The target was an NAD(P)-binding protein from the leotiomyceta fungi, possibly a single domain of it. Its binding site consisted of an exposed β-strand edge, flanked by helices and loops.

Target sequence: MPIYTASKHALVGLTRSLGPQFIKENITVNCICPAFVPTNLCPPHMLAKFPKEHITPMTTVLKAFNTFLADNTMTGEIVEVSLGHLFFRQVPEYPNESQRWIGEEAKEFWAQAYEEAPPAKNGV

Starting minibinder, 66 residues: MREFVELLEKLAEEAARRRGRRILVIIVDDDEVAVIGDSESPKARRLLEAIREVAETLERLKEENR

A model of the two together, with the target as the first chain:
Amino acid sequence: MPIYTASKHALVGLTRSLGPQFIKENITVNCICPAFVPTNLCPPHMLAKFPKEHITPMTTVLKAFNTFLADNTMTGEIVEVSLGHLFFRQVPEYPNESQRWIGEEAKEFWAQAYEEAPPAKNGV
Amino acid sequence: MREFVELLEKLAEEAARRRGRRILVIIVDDDEVAVIGDSESPKARRLLEAIREVAETLERLKEENR
């Protein structure tokens, strides 16, 4: 499902980029990406057939959520939740220092540029 | 998932009341997108609106594809 996959990547990107910025407003923003979790939307006959060794319990989703509740400094984090485990996903390594600077440090530069220019004229 | 989301929303609201810091948590599974938490911040509301538009688009496309 390409549209679902693209939307997931967009939401991950929004979380990572905007989450650290919302701390100034006393808000954290994080993302939980669960694997197969049995929900009320799963028909009972399909749930009974699903391989139990691949089911992610809802308690693992709750565990991830409670991690974010307990640590108010966590923001911009992506956690994949599978089979009782939490996997915090990191941004892949950059190919060189230029790309690292663009991805991590240029945001201070762009933030200042946007403050000095009307947003409608420059986009974003 | 709806009852579970409602539980998480209550937990987030209680934590915000008790600790004063709001949490927004986006849950992205294979069927839907859910957002836990709310905020009156204009920036946060724009983020929530963007997420909601993604969720609505996914739902519309799933209905079209059955």
């Amino acid at each position: 499902m390409p549209i679902y996959t693209a939307s997931k990547h967009a939401l991950v990107g929004l979380t990572r980029s905007l989450g650290p910025q919302f701390i100034k407003e006393n808000i954290t923003v994080n993302c939980i990406c669960p694997a197969f979790v049995p929900t009320n939307l799963c028909p009972p006959h399909m749930l009974a057939k699903f391989p139990k060794e691949h089911i992610t319990p809802m308690t693992t989703v709750l565990k991830a959520f409670n991690t974010f509740l307990a640590d108010n400094t966590m923001t911009g984090e992506i956690v994949e939740v599978s089979l009782g485990h939490l996997f915090f996903r990191q941004v892949p390594e950059y190919p060189n220092e230029s790309q690292r600077w663009i991805g991590e440090e240029a945001k201070e530069f762009w933030a200042q540029a946007y403050e000095e220019a009307p947003p409608a004229k420059n986009g974003v | 998932m709806r009852e579970f989301v409602e539980l998480l929303e209550k937990l987030a609201e209680e934590a915000a009341r008790r600790r004063g810091r709001r949490i927004l948590v986006i849950i992205v599974d294979d069927d839907e997108v859910a957002v836990i938490g709310d905020s009156e911040s204009p920036k946060a509301r724009r983020l929530l609106e963007a997420i909601r538009e993604v969720a609505e688009t996914l739902e519309r496309l799933k209905e079209e594809n059955r």

The binder's first strand paired with the target's edge through backbone hydrogen bonds, and its two helices lay on either side. In each round, substitutions were made in the best design so far, called the template. All structures and binding effects were computed rather than measured, and could be mistaken.

Round 1 changed binder leucine 24 to isoleucine. This first-strand leucine rested against target Ile27 and Val29, with backbone bonds to Thr28 and Asn30. Swapped into the template, the substitution made little difference to predicted binding and was not kept. Isoleucine preserved all those contacts, suggesting that either hydrophobic shape fitted.

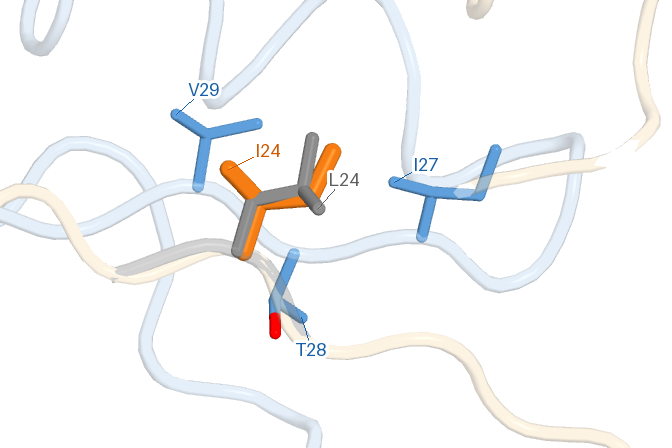
Binder leucine 24 (gray, old) to isoleucine (orange, new), with target Ile27, Thr28 and Val29 in blue. These views use one predicted model apiece and draw its polar contacts as dashes; the discussion ignores those that don't recur across predictions.

Round 2 changed binder arginine 21 to isoleucine, aspartate 29 to glycine and alanine 44 to valine. In the loops, the arginine hydrogen-bonded to target Asn26 and Asn72, and the aspartate met Tyr4 and Pro34; the second-helix alanine touched target Phe22. This variant showed essentially no change in predicted affinity and was set aside. Ile21 lost the hydrogen bonds, Gly29 lost target Pro34, and Val44 still met Phe22. The lost interactions may have contributed little.

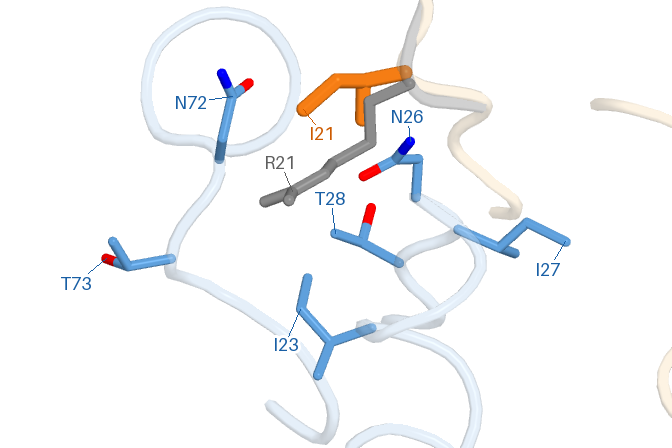
Binder arginine 21 to isoleucine, near target Asn26, Thr28 and Asn72.

Round 3 changed binder aspartate 29 to phenylalanine. Just beyond the first strand, the aspartate lay against target Pro34, its backbone bonded to Tyr4. The swap left a stronger predicted binder, which became the template. Phe29 kept both interactions and reached target Met58, while binder Ile27 gained target Ile32 and Val61. An aromatic ring probably suited this nonpolar patch better than a carboxylate, which is costly to remove from water.

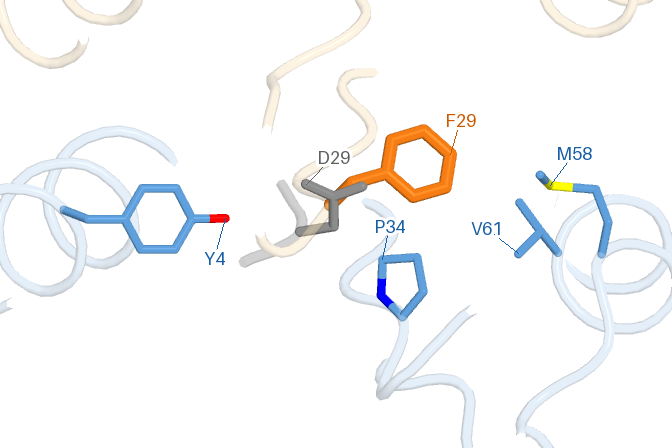
Binder aspartate 29 to phenylalanine, among target Tyr4, Pro34, Met58 and Val61.

Round 4 changed binder phenylalanine 29 to tyrosine, lysine 43 to arginine and leucine 58 to histidine. The phenylalanine covered target Pro34 and Met58; on the second helix, the lysine met target Phe22 and Glu25, and the leucine Ile3 and Ser7. Together, the substitutions hardly altered modelled binding, so the template stood. Tyr29 traded target Met58 for Val37, Arg43 formed a salt bridge with target Glu25, and His58 met target Tyr4 and Ser7. Gains and losses may have cancelled.

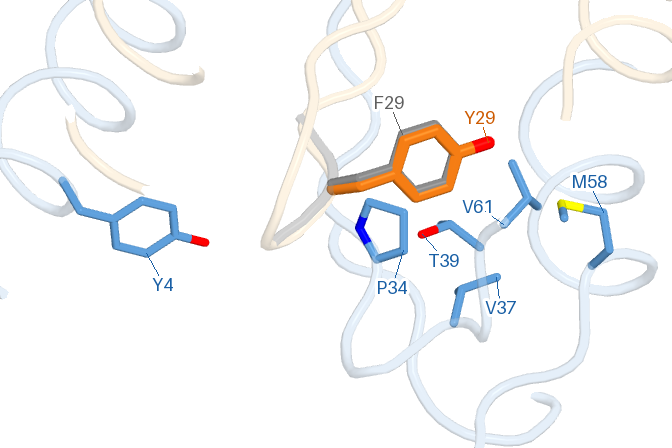
Binder phenylalanine 29 to tyrosine, with target Pro34, Val37 and Met58.

Round 5 changed binder alanine 12 to glycine, serine 39 to isoleucine and valine 54 to alanine. The first two only grazed the target, whereas the second-helix valine sat against target Ser7 and Leu11. The variant lost predicted affinity and was dropped. Ala54 merely brushed target Ser7, and Ile39 found no lasting partner. Reduced packing or a glycine-loosened first helix could have been responsible.

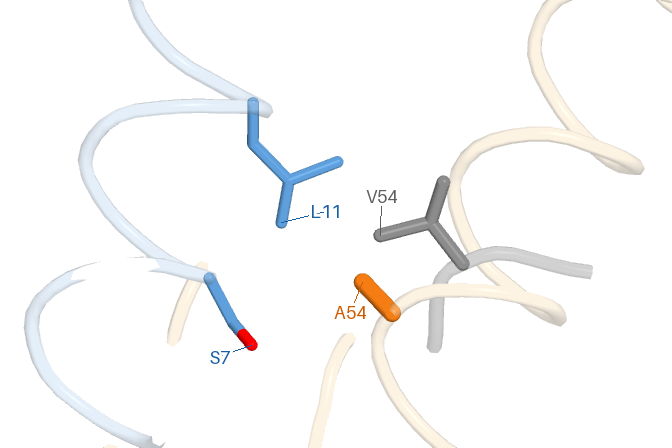
Binder valine 54 to alanine, beside target Ser7 and Leu11.

Round 6 changed binder arginine 21 to lysine, serine 41 to glutamate and leucine 58 to alanine. The arginine bonded to target Asn26 and Asn72, the loop serine bonded to Glu25, and the leucine touched Ile3 and Ser7. These swaps left an about equally good predicted binder and were not adopted. Those hydrogen bonds disappeared and Ala58 retained only target Ser7, suggesting that these peripheral contacts were dispensable.

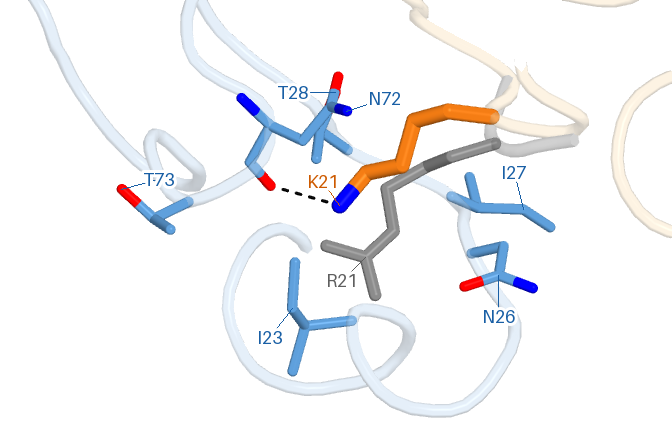
Binder arginine 21 to lysine, near target Asn26 and Asn72.

Round 7 changed binder isoleucine 26 to valine. This strand residue touched target Cys31 and made backbone bonds with Asn30 and Ile32. Placed in the template, valine left computed binding much the same and was not retained. It no longer reached target Cys31 but preserved the backbone pairing, apparently this position's main contribution.

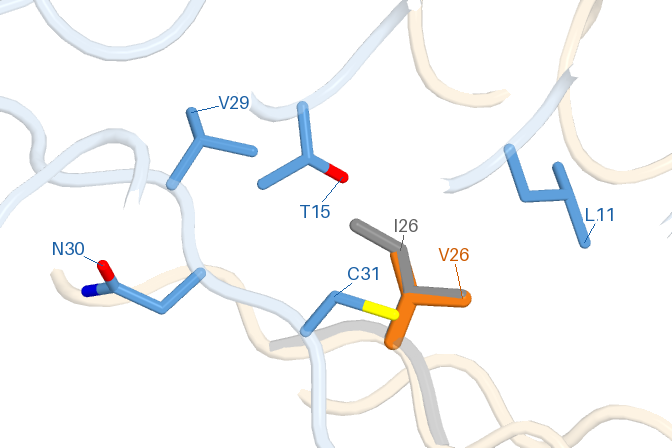
Binder isoleucine 26 to valine, with target Asn30 and Cys31.

Round 8 changed binder valine 25 to tyrosine. The valine pointed from the first strand toward target Ile32 and Phe65. This variant suffered a large loss in predicted affinity and was rejected. Tyr25 reached target Asn30, Phe65, Phe68 and Leu69, bonding to the Leu69 backbone, but left Ile32. Binder Ile23, Val28 and Phe29 also lost contacts. The ring was probably too bulky for this space, disturbing its neighbours despite finding new partners itself.

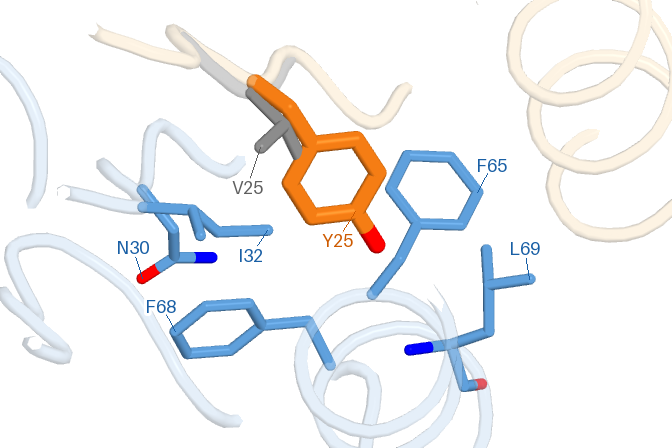
Binder valine 25 to tyrosine, among target Ile32, Phe65, Phe68 and Leu69.

Round 9 changed binder phenylalanine 4 to histidine. From the first helix, the phenylalanine covered target Met58, Val61 and Leu62. The swap gave a comparable predicted binder, and the template stayed. His4 kept only target Met58, but binder Leu8 picked up target Leu62, perhaps compensating.

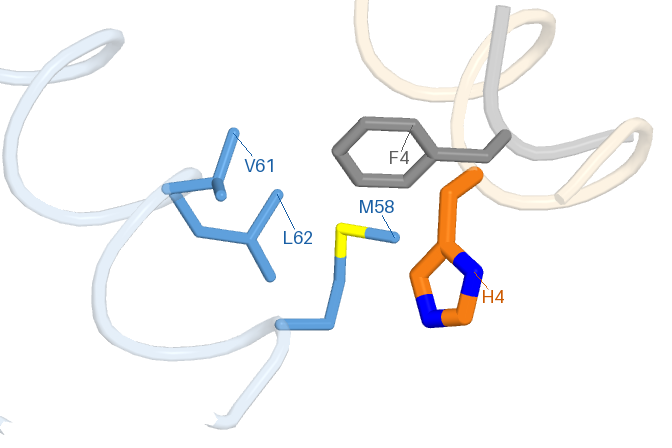
Binder phenylalanine 4 to histidine, facing target Met58, Val61 and Leu62.

Round 10 changed binder arginine 21 to asparagine, phenylalanine 29 to tyrosine and leucine 47 to phenylalanine. On the target, the arginine bonded to Asn26 and Asn72, the phenylalanine covered Pro34 and Met58, and the second-helix leucine met Leu18, Phe22 and Val29. Introduced together, these impaired predicted binding and were discarded. Asn21 lost the hydrogen bonds, Tyr29 kept only target Pro34, and Phe47 lost target Val29. Earlier tolerance at positions 21 and 29 cast suspicion on the bulkier Phe47, though it was never tested alone.

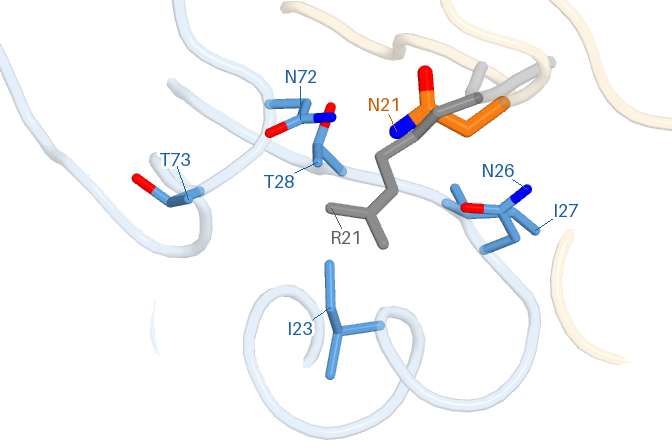
Binder arginine 21 to asparagine, near target Asn26 and Asn72.

Round 11 changed binder aspartate 30 to arginine and aspartate 31 to tyrosine, in the loop between the strands. The former made a backbone bond to target Tyr4; the latter touched target Leu41. The variant gained predicted affinity and became the template. Arg30 lay against target Met1, Tyr31 spread over target Leu41, Cys42 and Pro43, and binder Phe29 and Glu32 engaged target Thr39. Broader nonpolar coverage or reduced negative charge may have helped, but neither substitution could be credited individually.

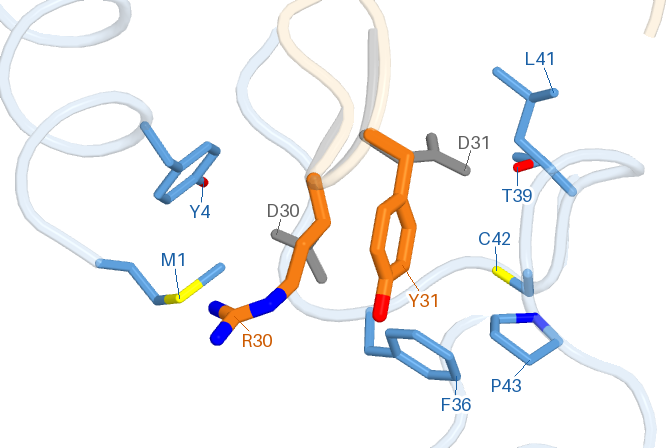
Binder aspartate 30 to arginine and aspartate 31 to tyrosine, with target Met1, Leu41, Cys42 and Pro43.

Round 12 again changed binder leucine 24 to isoleucine, still beside target Ile27 and Val29. The swap left a similarly good predicted binder and was not carried forward. Contacts were unchanged, as might be expected of two equally sized hydrophobic residues.

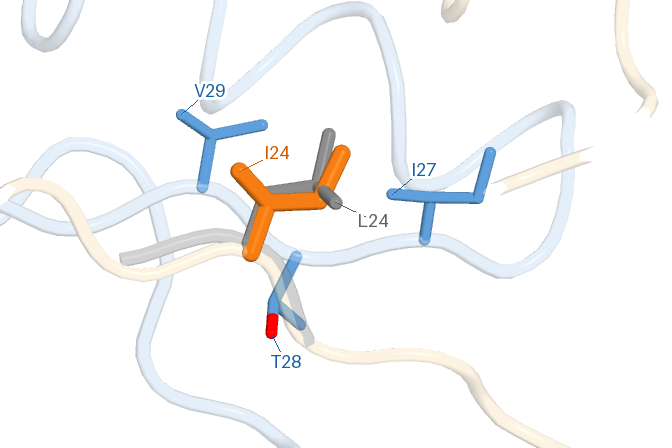
Binder leucine 24 to isoleucine, alongside target Ile27, Thr28 and Val29.

Round 13 combined binder leucine 24 to isoleucine with tyrosine 31 to tryptophan. The leucine touched target Ile27 and Val29, and the tyrosine Leu41, Cys42 and Pro43. In the template, the pair scarcely altered modelled binding and was set aside. Ile24 held its contacts, while Trp31 added target Met1 and Met46. Tyrosine may already have covered the useful surface.

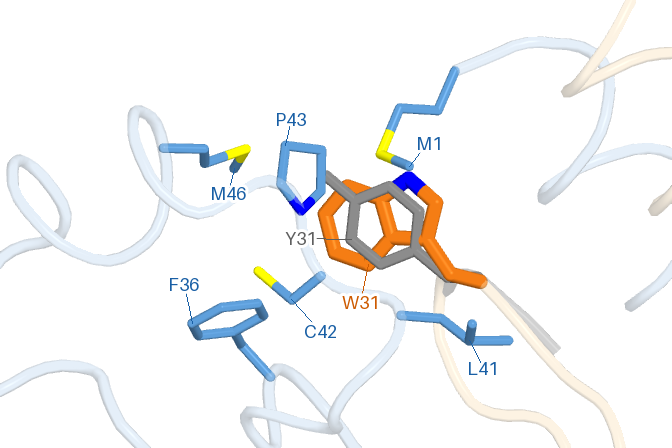
Binder tyrosine 31 to tryptophan, with target Met1, Leu41, Pro43 and Met46.

Round 14 changed binder alanine 15 to lysine, arginine 19 to asparagine and lysine 43 to tryptophan. On the first helix, the alanine grazed target Leu69 and the arginine bonded to its backbone; the lysine touched target Phe22. Predicted affinity fell, and the variant was dropped. Lys15 took over the bond that Asn19 lost, Trp43 met target Phe22, and binder Glu32 lost its bond to target Thr39. These contacts did not clearly explain the decline.

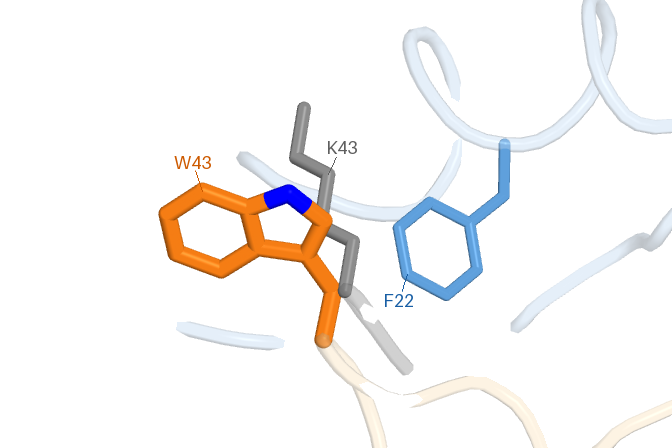
Binder lysine 43 to tryptophan beside target Phe22, with the old binder overlaid on the new pose.

Round 15 changed binder leucine 11 to valine, phenylalanine 29 to isoleucine and isoleucine 36 to methionine. On the target, the first-helix leucine touched Phe65 and Leu69, the phenylalanine covered Pro34, Val37, Thr39 and Met58, and the second-strand isoleucine met Phe65. The swaps left a far weaker predicted binder, which was rejected. It could not be placed reliably on the target, so its contacts were unknown. Reshaping several hydrophobic supports at once may have spoiled the fit or the fold.

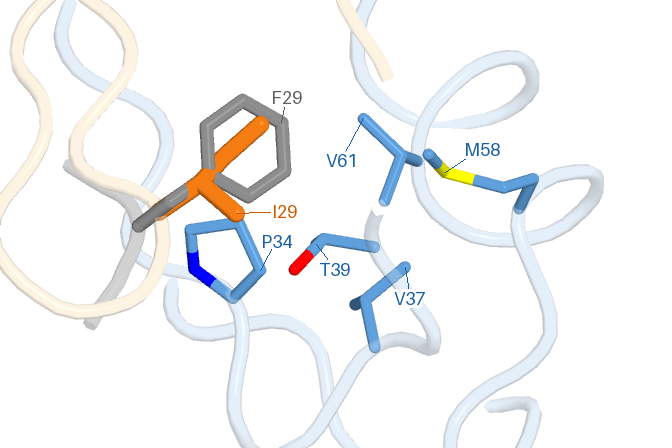
Binder phenylalanine 29 to isoleucine, with target Pro34, Val37, Thr39 and Met58.

Round 16 changed binder arginine 22 to proline, leucine 24 to isoleucine and tyrosine 31 to tryptophan. Just before the first strand, the arginine's backbone bonded to target Asn26 and Thr28; the leucine met target Ile27 and Val29, and the tyrosine Leu41 through Pro43. Together, the substitutions boosted predicted binding, and all entered the template. Pro22 kept only the bond to target Thr28, Ile24 held its contacts, and Trp31 covered target Phe36, Leu41 and Cys42. Binder Lys43 gained a salt bridge to target Glu25. Since the other two substitutions had been neutral in round 13, proline appeared decisive in this combination, perhaps by stiffening the entry to the strand.

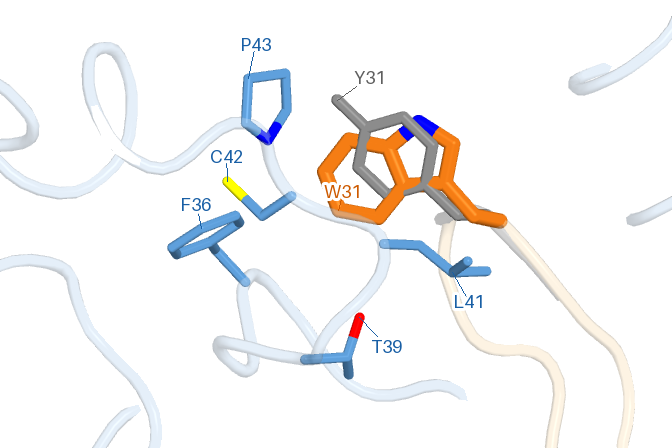
Binder tyrosine 31 to tryptophan, against target Phe36, Leu41 and Cys42.

Round 17 changed binder lysine 43 to phenylalanine and isoleucine 51 to leucine, both on the second helix. The lysine paired with target Glu25, and the isoleucine touched target Leu18. The variant showed a loss in predicted affinity and was not kept. Phe43 met target Phe22 but could form no salt bridge, while Leu51 only skimmed target Leu11 and Leu14. Either substitution might have loosened the helix's hold.

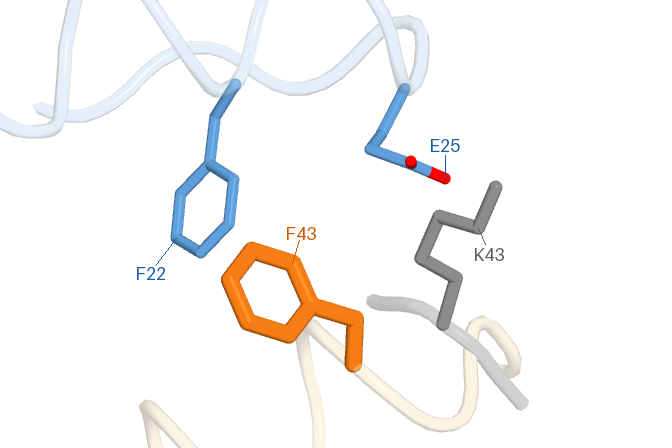
Binder lysine 43 to phenylalanine, near target Phe22 and Glu25.

The best design came from round 16 and was predicted to bind far better than the start. It carried arginine 22 to proline, leucine 24 to isoleucine, aspartate 29 to phenylalanine, aspartate 30 to arginine and aspartate 31 to tryptophan.

Final sequence: MREFVELLEKLAEEAARRRGRPIIVIIVFRWEVAVIGDSESPKARRLLEAIREVAETLERLKEENR

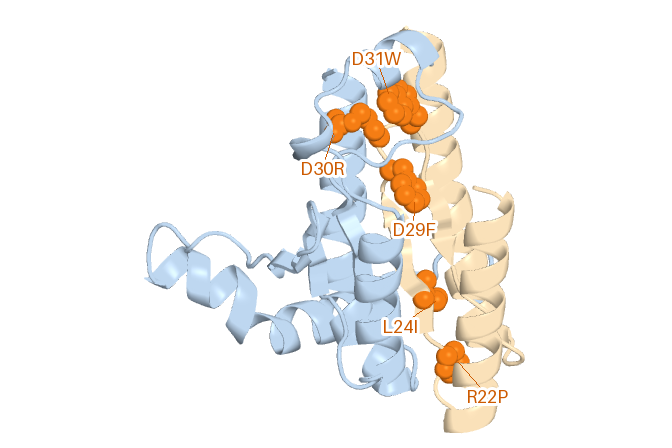
The final complex, with the target pale blue, the binder pale orange and side chains differing from the start as orange spheres.

Overall, the predictions favored a binder whose backbone at positions 22, 24, 26 and 28 paired with target Thr28, Asn30 and Ile32, with proline leading into an aliphatic strand. Leucine or isoleucine served at binder position 24, and isoleucine or valine at 26, while 25 favored compact valine. Beyond the strand, they favored aromatic rings: binder Phe29 over target Pro34 and Met58, and tyrosine or tryptophan at 31, accompanied by Arg30, over target Leu41 and Cys42.

The predictions argued most directly against bulk at binder position 25. Less certainly, because those substitutions came in groups, they favored keeping the binder's hydrophobic Leu11, Ile36, Leu47, Ile51 and Val54, and a positive rather than aromatic side chain at 43, facing target Glu25.